The surface this binder covers is mostly helical, a patch where leucine and alanine sit among several arginines, with loops along its edges. It belongs to an IreB family regulatory phosphoprotein from Bacillota, and the sequence shown may be a single domain of that protein. The binder is a nanobody. Nothing here is measured: the structures are computed, and every outcome reflects how a prediction model scores the interface.

Target: MPSSPNETRRFPLVRDQLRAAAIRRSFQLAYEALREKGYEPIDQLIGYLMSGDPAYVTSHRGARSAMRQFARDELIEELLRYYFEGEA

Starting nanobody: QVQLVESGGGLVQPGGSLRLSCAASGFTINDYWMYWVRQAPGKGPEWLSHMVPGTDDSKYTDSVKGRFTISRDNAKNTLYLQMNSLKPDDTAVYYCVAMLYGEDLIEYWGQGTQVTVSS

A model of the two together, with the target as the first chain:
């Protein structure tokens, strides 16, 4: 931010929120894209998370590219956080 | 040289509309996760919306769903936020943010544009 010389140009606390939102949307996109291509999305996503083989995720709608930006442990971490800390 | 420049903010009455623009240079916005983030007076920053790289897919925080629309024009390398049905609680500085995740995080922020909603 150019408005204050003593502040950082970033908001580090929101950075985790932005990453979490991107991971969650990547899962949603992959699920939708896999269904559109006739796959069972949960089976395919399990295959990817367990093996690391990106062929499990369709390239349709850019789903493979979006998912591959994140390490598998980061993807799994966000799933666990959503499960235990997500929406009521 | 990388730059994000927000524009289109201003003073508007409740119920009004504004369209924010974020012109990017030095990188291709279609390759990045593009976000809008706002900071209201006395509050921490709040994620509002983003677009998935290389796609038209987008997501919104609940407080702006149905009122705000994020979009991208790749030919102009520009991100937009159409804001309708504005409320006094929407008063904030609005920032454009670009993120590229992977082995090393790349993070770019604009300078922000002020939106003030008051009667």
């Amino acid at each position: 931010m150019p408005s204050s010389p003593n502040e950082t140009r970033r908001f580090p606390l929101v950075r985790d929120q932005l990453r979490a939102a991107a991971i969650r949307r990547s899962f949603q996109l992959a699920y939708e894209a896999l269904r559109e291509k006739g796959y069972e999305p949960i089976d395919q996503l399990i295959g990817y998370l367990m093996s690391g083989d990106p062929a499990y995720v369709t390239s349709h709608r850019g789903a493979r590219s979006a998912m591959r930006q994140f390490a598998r442990d980061e993807l799994i971490e966000e799933l666990l956080r959503y499960y235990f800390e997500g929406e009521a | 040289q990388v730059q994000l420049v927000e524009s289109g903010g201003g003073l508007v009455q409740p119920g009004g509309s504004l369209r924010l623009s974020c012109a990017a240079s030095g990188f291709t916005i279609n390759d990045y996760w593009m976000y809008w983030v706002r900071q209201a007076p006395g509050k921490g920053p709040e994620w509002l919306s983003h677009m998935v790289p290389g796609t038209d897919d987008s997501k919104y925080t609940d407080s702006v769903k149905g009122r705000f629309t994020i979009s991208r024009d790749n030919a102009k390398n520009t991100l937009y936020l159409q804001m309708n049905s504005l409320k006094p609680d929407d008063t904030a500085v609005y920032y454009c943010v670009a993120m590229l995740y992977g082995e090393d995080l790349i993070e770019y922020w604009g300078q922000g544009t002020q939106v003030t909603v008051s009667s």

Numbering runs sequentially along each chain, with no antibody numbering scheme. Edits are always to the binder, and each variant is built on and compared with the reference, the best design up to that point.

The first variant changes Y to F at position 101, in CDR3, and scores about level with the starting design. The tyrosine lies against the target's R19, A22 and F70 and forms a hydrogen bond to the R19 backbone. Phenylalanine keeps the ring contacts but loses that bond, and the backbone bonds from binder positions 101 and 102 to the target's Q69 also go. The ring seems to matter more than its hydroxyl. The reference is unchanged.

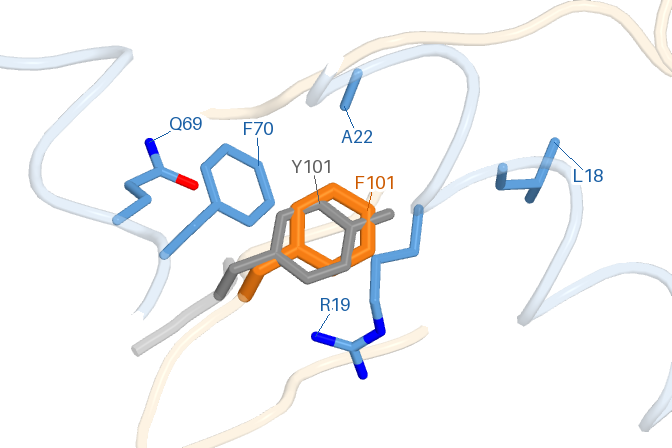
Y to F at position 101 near the target's L18, R19, A22, Q69 and F70, with the old side chain gray, the new one orange and target residues blue. Dashes in these pictures mark polar contacts in a single prediction; the description keeps to bonds found in a majority of the models.

With M to Y at position 99, also in CDR3, the design scores far below the reference. Methionine rests on the target's L18, while tyrosine reaches both L18 and R15, and the binder's W33 picks up the target's R25. These added contacts don't explain the drop, though a rigid ring may fit less easily than a flexible chain. Methionine stays.

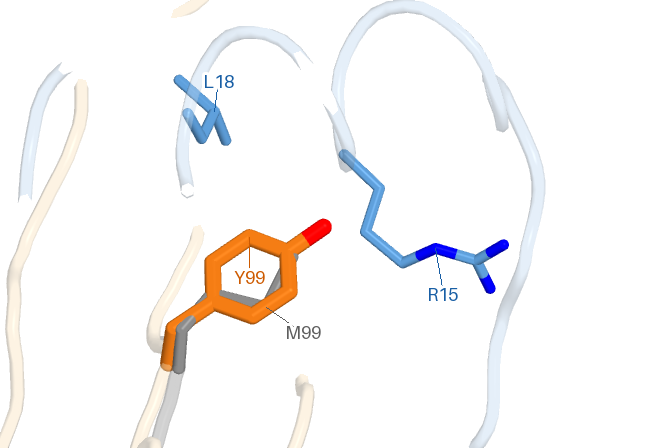
M to Y at position 99, with the target's R15 and L18.

Changing T to G at position 55, in CDR2, gives a variant that is superior by the score. Both residues only graze the target's R61 and G62, but with glycine the binder settles differently. Its W33 gains the target's R25 and A66, and its D31 backbone bonds to Q69, while binder Y35 loses its hydrogen bond to the target's L18, and framework V37 and Q39 let go of L18 and F11. Having no side chain, glycine may let CDR2 fit more closely against the target's loop. This becomes the reference.

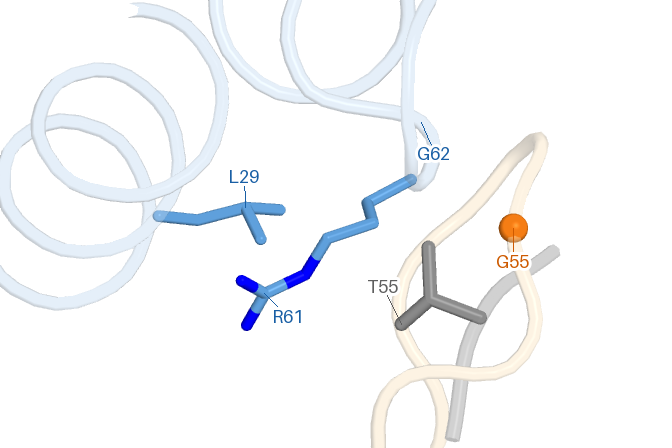
T to G at position 55, with the target's L29, R61 and G62.

The next variant pairs I to L at position 29, in CDR1, with D to N at position 56, in CDR2. It scores above the reference. Neither position holds a lasting contact with the target before or after, so the contacts offer no explanation, and neither edit can be credited alone. Both are carried forward.

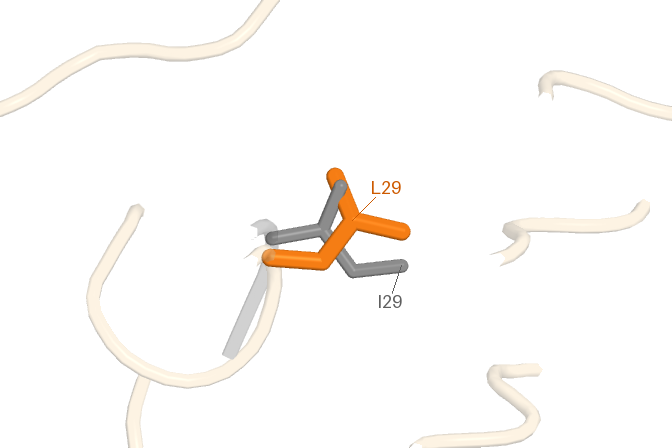
I to L at position 29, with no target residue near enough to draw.

Combining G to T at position 55 with L to Q at position 100, in CDR3, leaves the design far inferior by the score. Leucine leans on the target's Q69, and glutamine loses that contact. The binder also moves, giving up the D31 backbone bond to the target's Q69 and W33's contacts with R25 and A66. This reverses gains seen with glycine and suggests threonine plays a part, though the pair can't be separated here. Neither edit is kept.

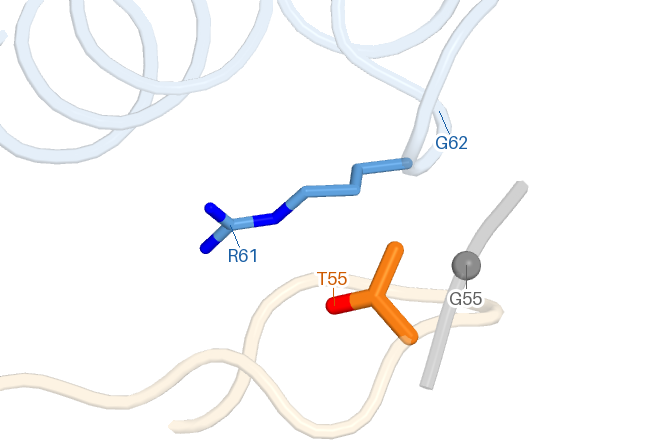
G to T at position 55, with the target's R61 and G62.

L to Y at position 100, on its own, scores above the reference. Old and new side chains both lie against the target's Q69, so the gain comes without a new partner. A flat aromatic ring may cover the glutamine's side chain better than a branched leucine does. Y100 joins the reference.

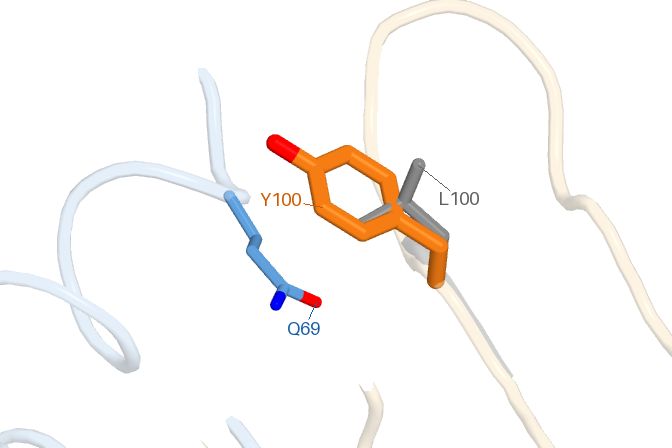
L to Y at position 100, with the target's Q69.

A variant carrying H to W at position 50, in CDR2, and E to Q at position 107, in CDR3, falls far below the reference. Histidine sits against the target's R25, which the bulkier tryptophan only brushes. Glutamate forms a salt bridge with the target's R15, and neutral glutamine loses touch with the target. Either loss could account for the result, and both edits are dropped.

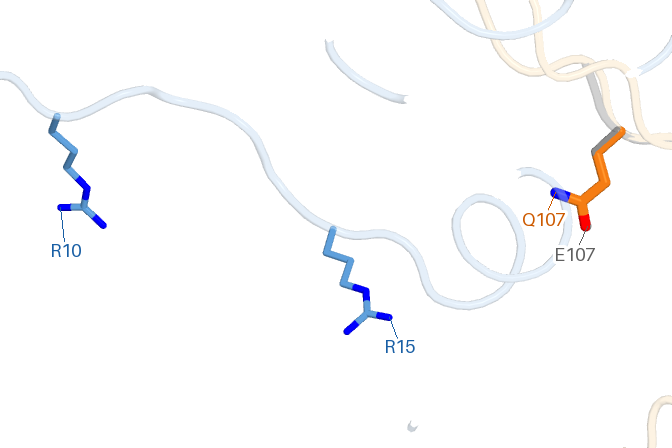
E to Q at position 107, with the target's R10 and R15.

Next come W to F at position 33, in CDR1, and G to N at position 55, which together are much inferior by the score. Tryptophan spans the target's A22, R25, A66 and F70 and hydrogen-bonds to Q69. Phenylalanine still meets A22, Q69 and F70, but it lacks the ring NH for that bond and no longer reaches R25 or A66. Asparagine gains a bond to the target's R61 backbone, yet the binder shifts, with its V52 leaving the target's L29 and its P53 leaving S65 and A66. Both edits may contribute, and the reference stands.

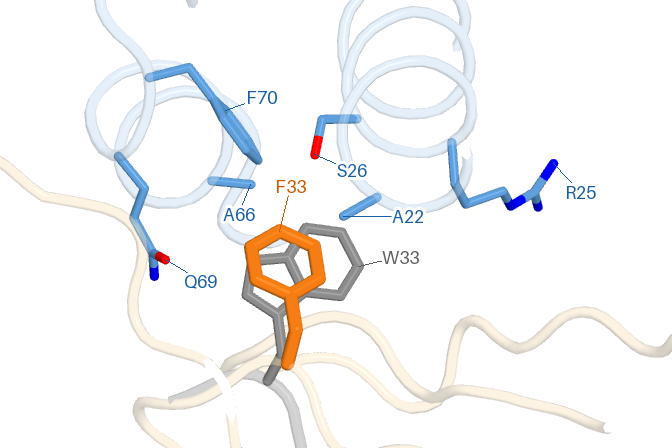
W to F at position 33, with the target's A22, R25, S26, A66, Q69 and F70.

Making G to T at position 55 along with Y to L at position 100 puts the score far below the reference. Leucine now has only slight contact with the target's Q69. As in the earlier variant that restored threonine, the binder moves, its Y35 regains a bond to the target's L18 backbone, and its D31 and W33 lose the contacts that came with glycine. The result agrees with what each position showed alone, so G55 and Y100 remain.

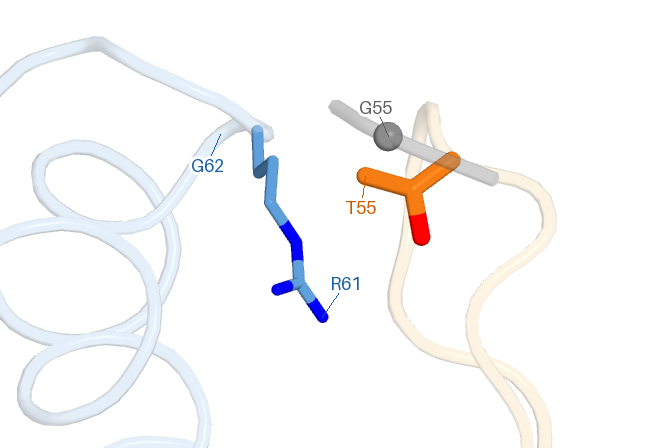
G to T at position 55, beside the target's R61 and G62.

With D to R at position 31, in CDR1, and D to W at position 57, in CDR2, the design scores far below the reference. The model cannot place this binder with confidence, so there are no new contacts to read. In the reference, D31 bonds through its backbone to the target's Q69, and D57 touches L29 and forms salt bridges with R25 and R61. Removing negative charge and adding positive charge near an arginine-rich surface is a plausible cause, though each edit's share is unknown. Both aspartates stay.

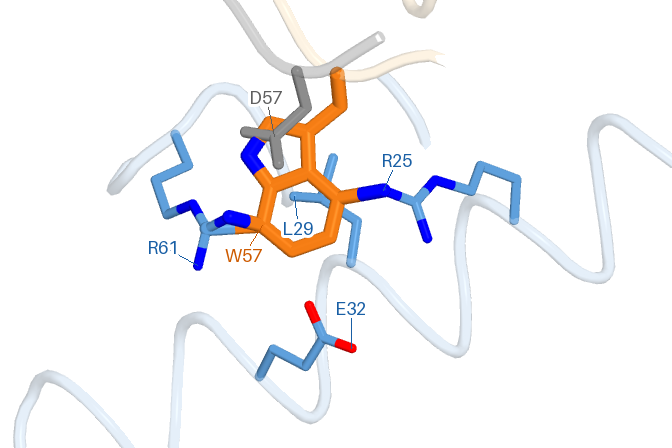
D to W at position 57, with the target's R25, L29, E32 and R61.

Y to K at position 35, in CDR1, is greatly inferior by the score. The tyrosine only skims the target's L18 and A22, yet with lysine no reliable placement of the binder emerges. A charge may be poorly tolerated beside these nonpolar residues, or the ring may support the binder's own structure. Tyrosine is retained.

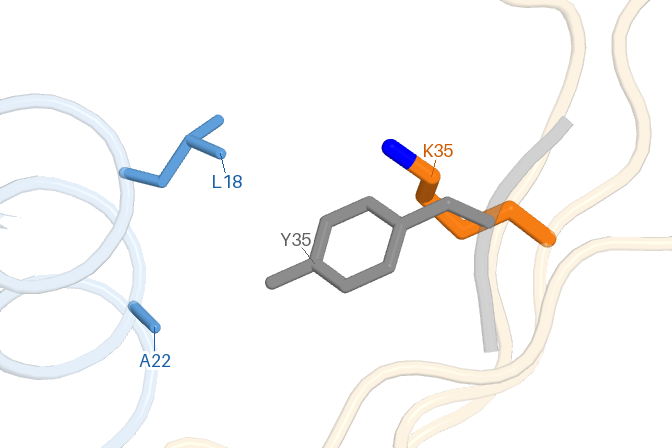
Y to K at position 35, with the target's L18 and A22.

After Y to G at position 108, in CDR3, the score is essentially unchanged. Neither residue keeps up a contact with the target, which probably explains why a whole ring can go at little cost. The binder's Y35 gains a contact with the target's L18, but the reference stays as it is.

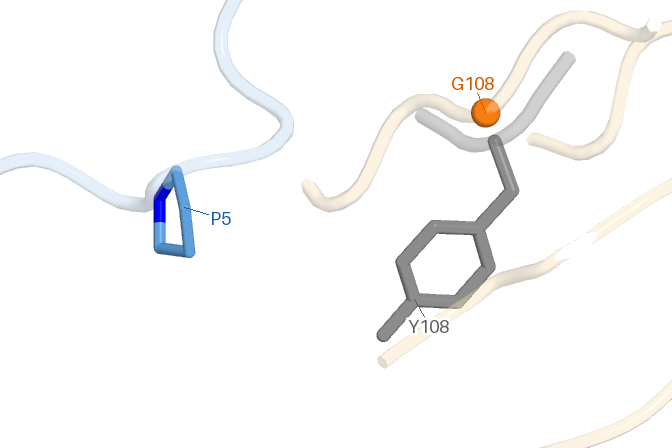
Y to G at position 108, with the target's P5.

Another variant joins W to Q at position 33 with Y to W at position 101, and it scores well below the reference, a large drop. Glutamine keeps a hydrogen bond to the target's Q69 and contact with A22, but loses R25, A66 and F70. The new tryptophan reaches the target's R15 while giving up A22 and the backbone bond to Q69, and the binder repositions. Keeping the hydrogen bond at position 33 is not enough in this pair, and neither edit is adopted.

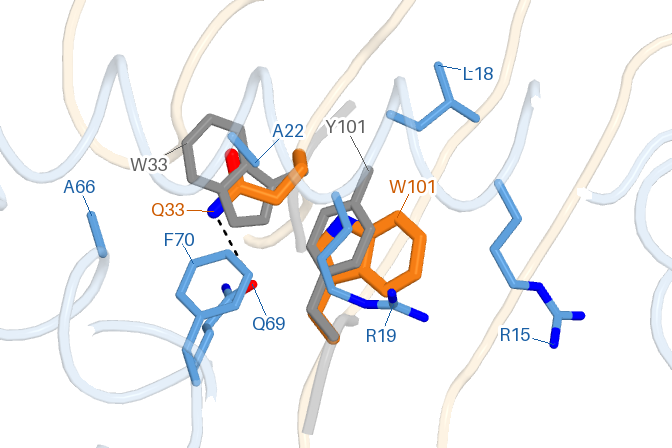
W to Q at position 33 and Y to W at position 101, with the target's R15, L18, R19, A22, A66, Q69 and F70.

V to I at position 52, in CDR2, is inferior by the score. Valine touches the target's L29, and isoleucine touches G62 as well, but the backbone hydrogen bond between the binder's G54 and the target's G62 disappears. The extra carbon may hold the two loops apart. Valine stays.

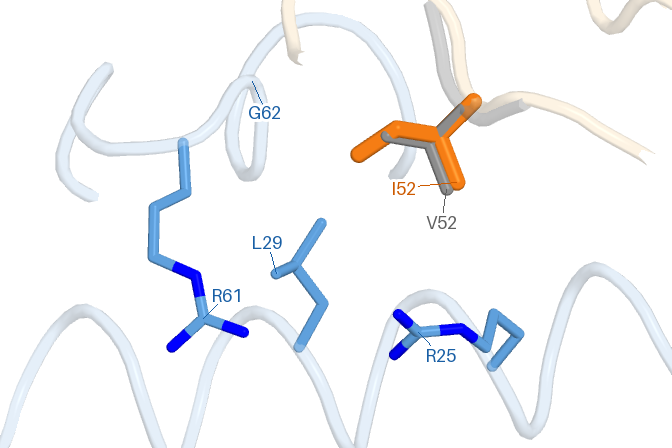
V to I at position 52, with the target's R25, L29, R61 and G62.

Changing G to D at position 55 yields a score far below the reference. Where glycine hardly meets the target, aspartate forms a salt bridge with R61. However, the binder's W33 loses the target's A66, and its P53 loses S65 and A66. As with threonine and asparagine, a side chain here seems to spoil the surrounding fit, even when its charge suits the target. Glycine remains.

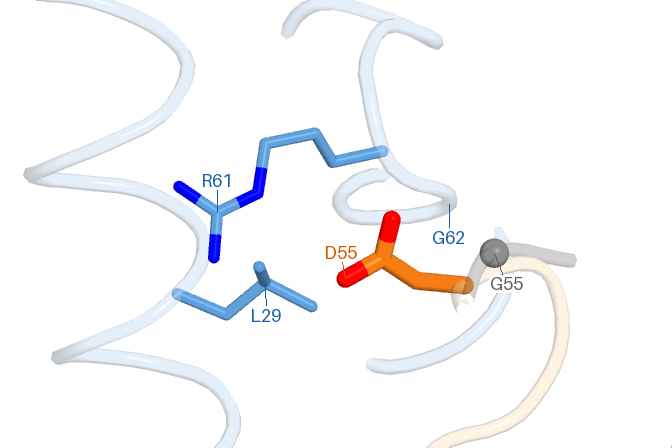
G to D at position 55, with the target's L29, R61 and G62.

Y to P at position 101 is far inferior by the score. Proline touches the target's Q69 and F70 but abandons L18, R19 and A22. The binder shifts, gaining contacts with the target's R25 and R61 while losing backbone bonds to Q69 and G62. Phenylalanine also lost the Q69 bonds at no clear cost, so the missing aromatic ring or proline's constrained backbone is the likelier cause. The edit is not kept.

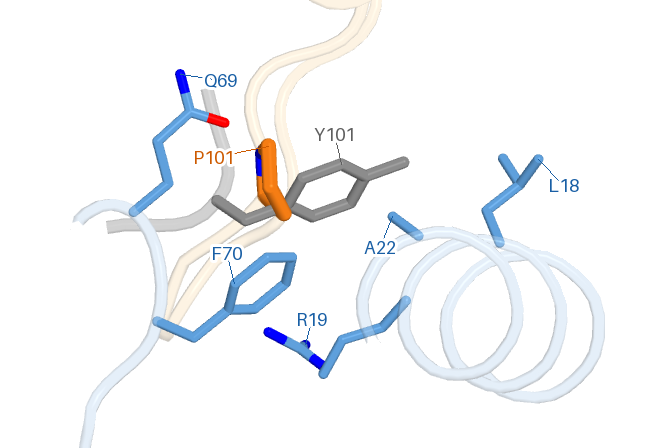
Y to P at position 101, with the target's L18, R19, A22, Q69 and F70.

The best design overall carries I to L at position 29, T to G at position 55, D to N at position 56 and L to Y at position 100. It scores far above the start, and its predicted interface is confident.

Final nanobody: QVQLVESGGGLVQPGGSLRLSCAASGFTLNDYWMYWVRQAPGKGPEWLSHMVPGGNDSKYTDSVKGRFTISRDNAKNTLYLQMNSLKPDDTAVYYCVAMYYGEDLIEYWGQGTQVTVSS

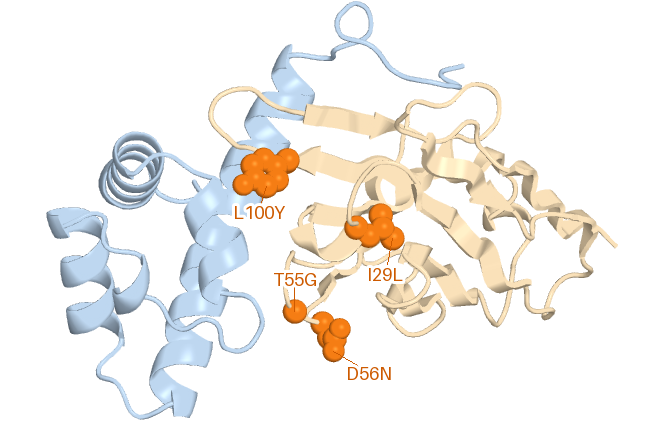
The final complex, with the target pale blue, the binder pale orange and side chains that differ from the start shown as orange spheres.

For this target, the predictions favor aromatic side chains around its A22, Q69 and F70: tryptophan at binder position 33, tyrosine at 100, and tyrosine at 101, where phenylalanine did about as well in the starting design. They favor a compact CDR2, with valine at 52 and above all glycine at 55, so that the backbone can meet the target's G62. Methionine at 99 and tyrosine at 35 suit the area around the target's L18. Acidic residues at binder positions 57 and 107 pair with the target's R25, R61 and R15, although they, like W33, were only changed alongside other edits.

The predictions argue against a side chain at binder position 55, extra bulk at 52 or 99, lysine at 35 and proline at 101. Position 108 appears to matter little. A new contact, even a salt bridge, is not favored when it costs the close fit of the neighboring residues.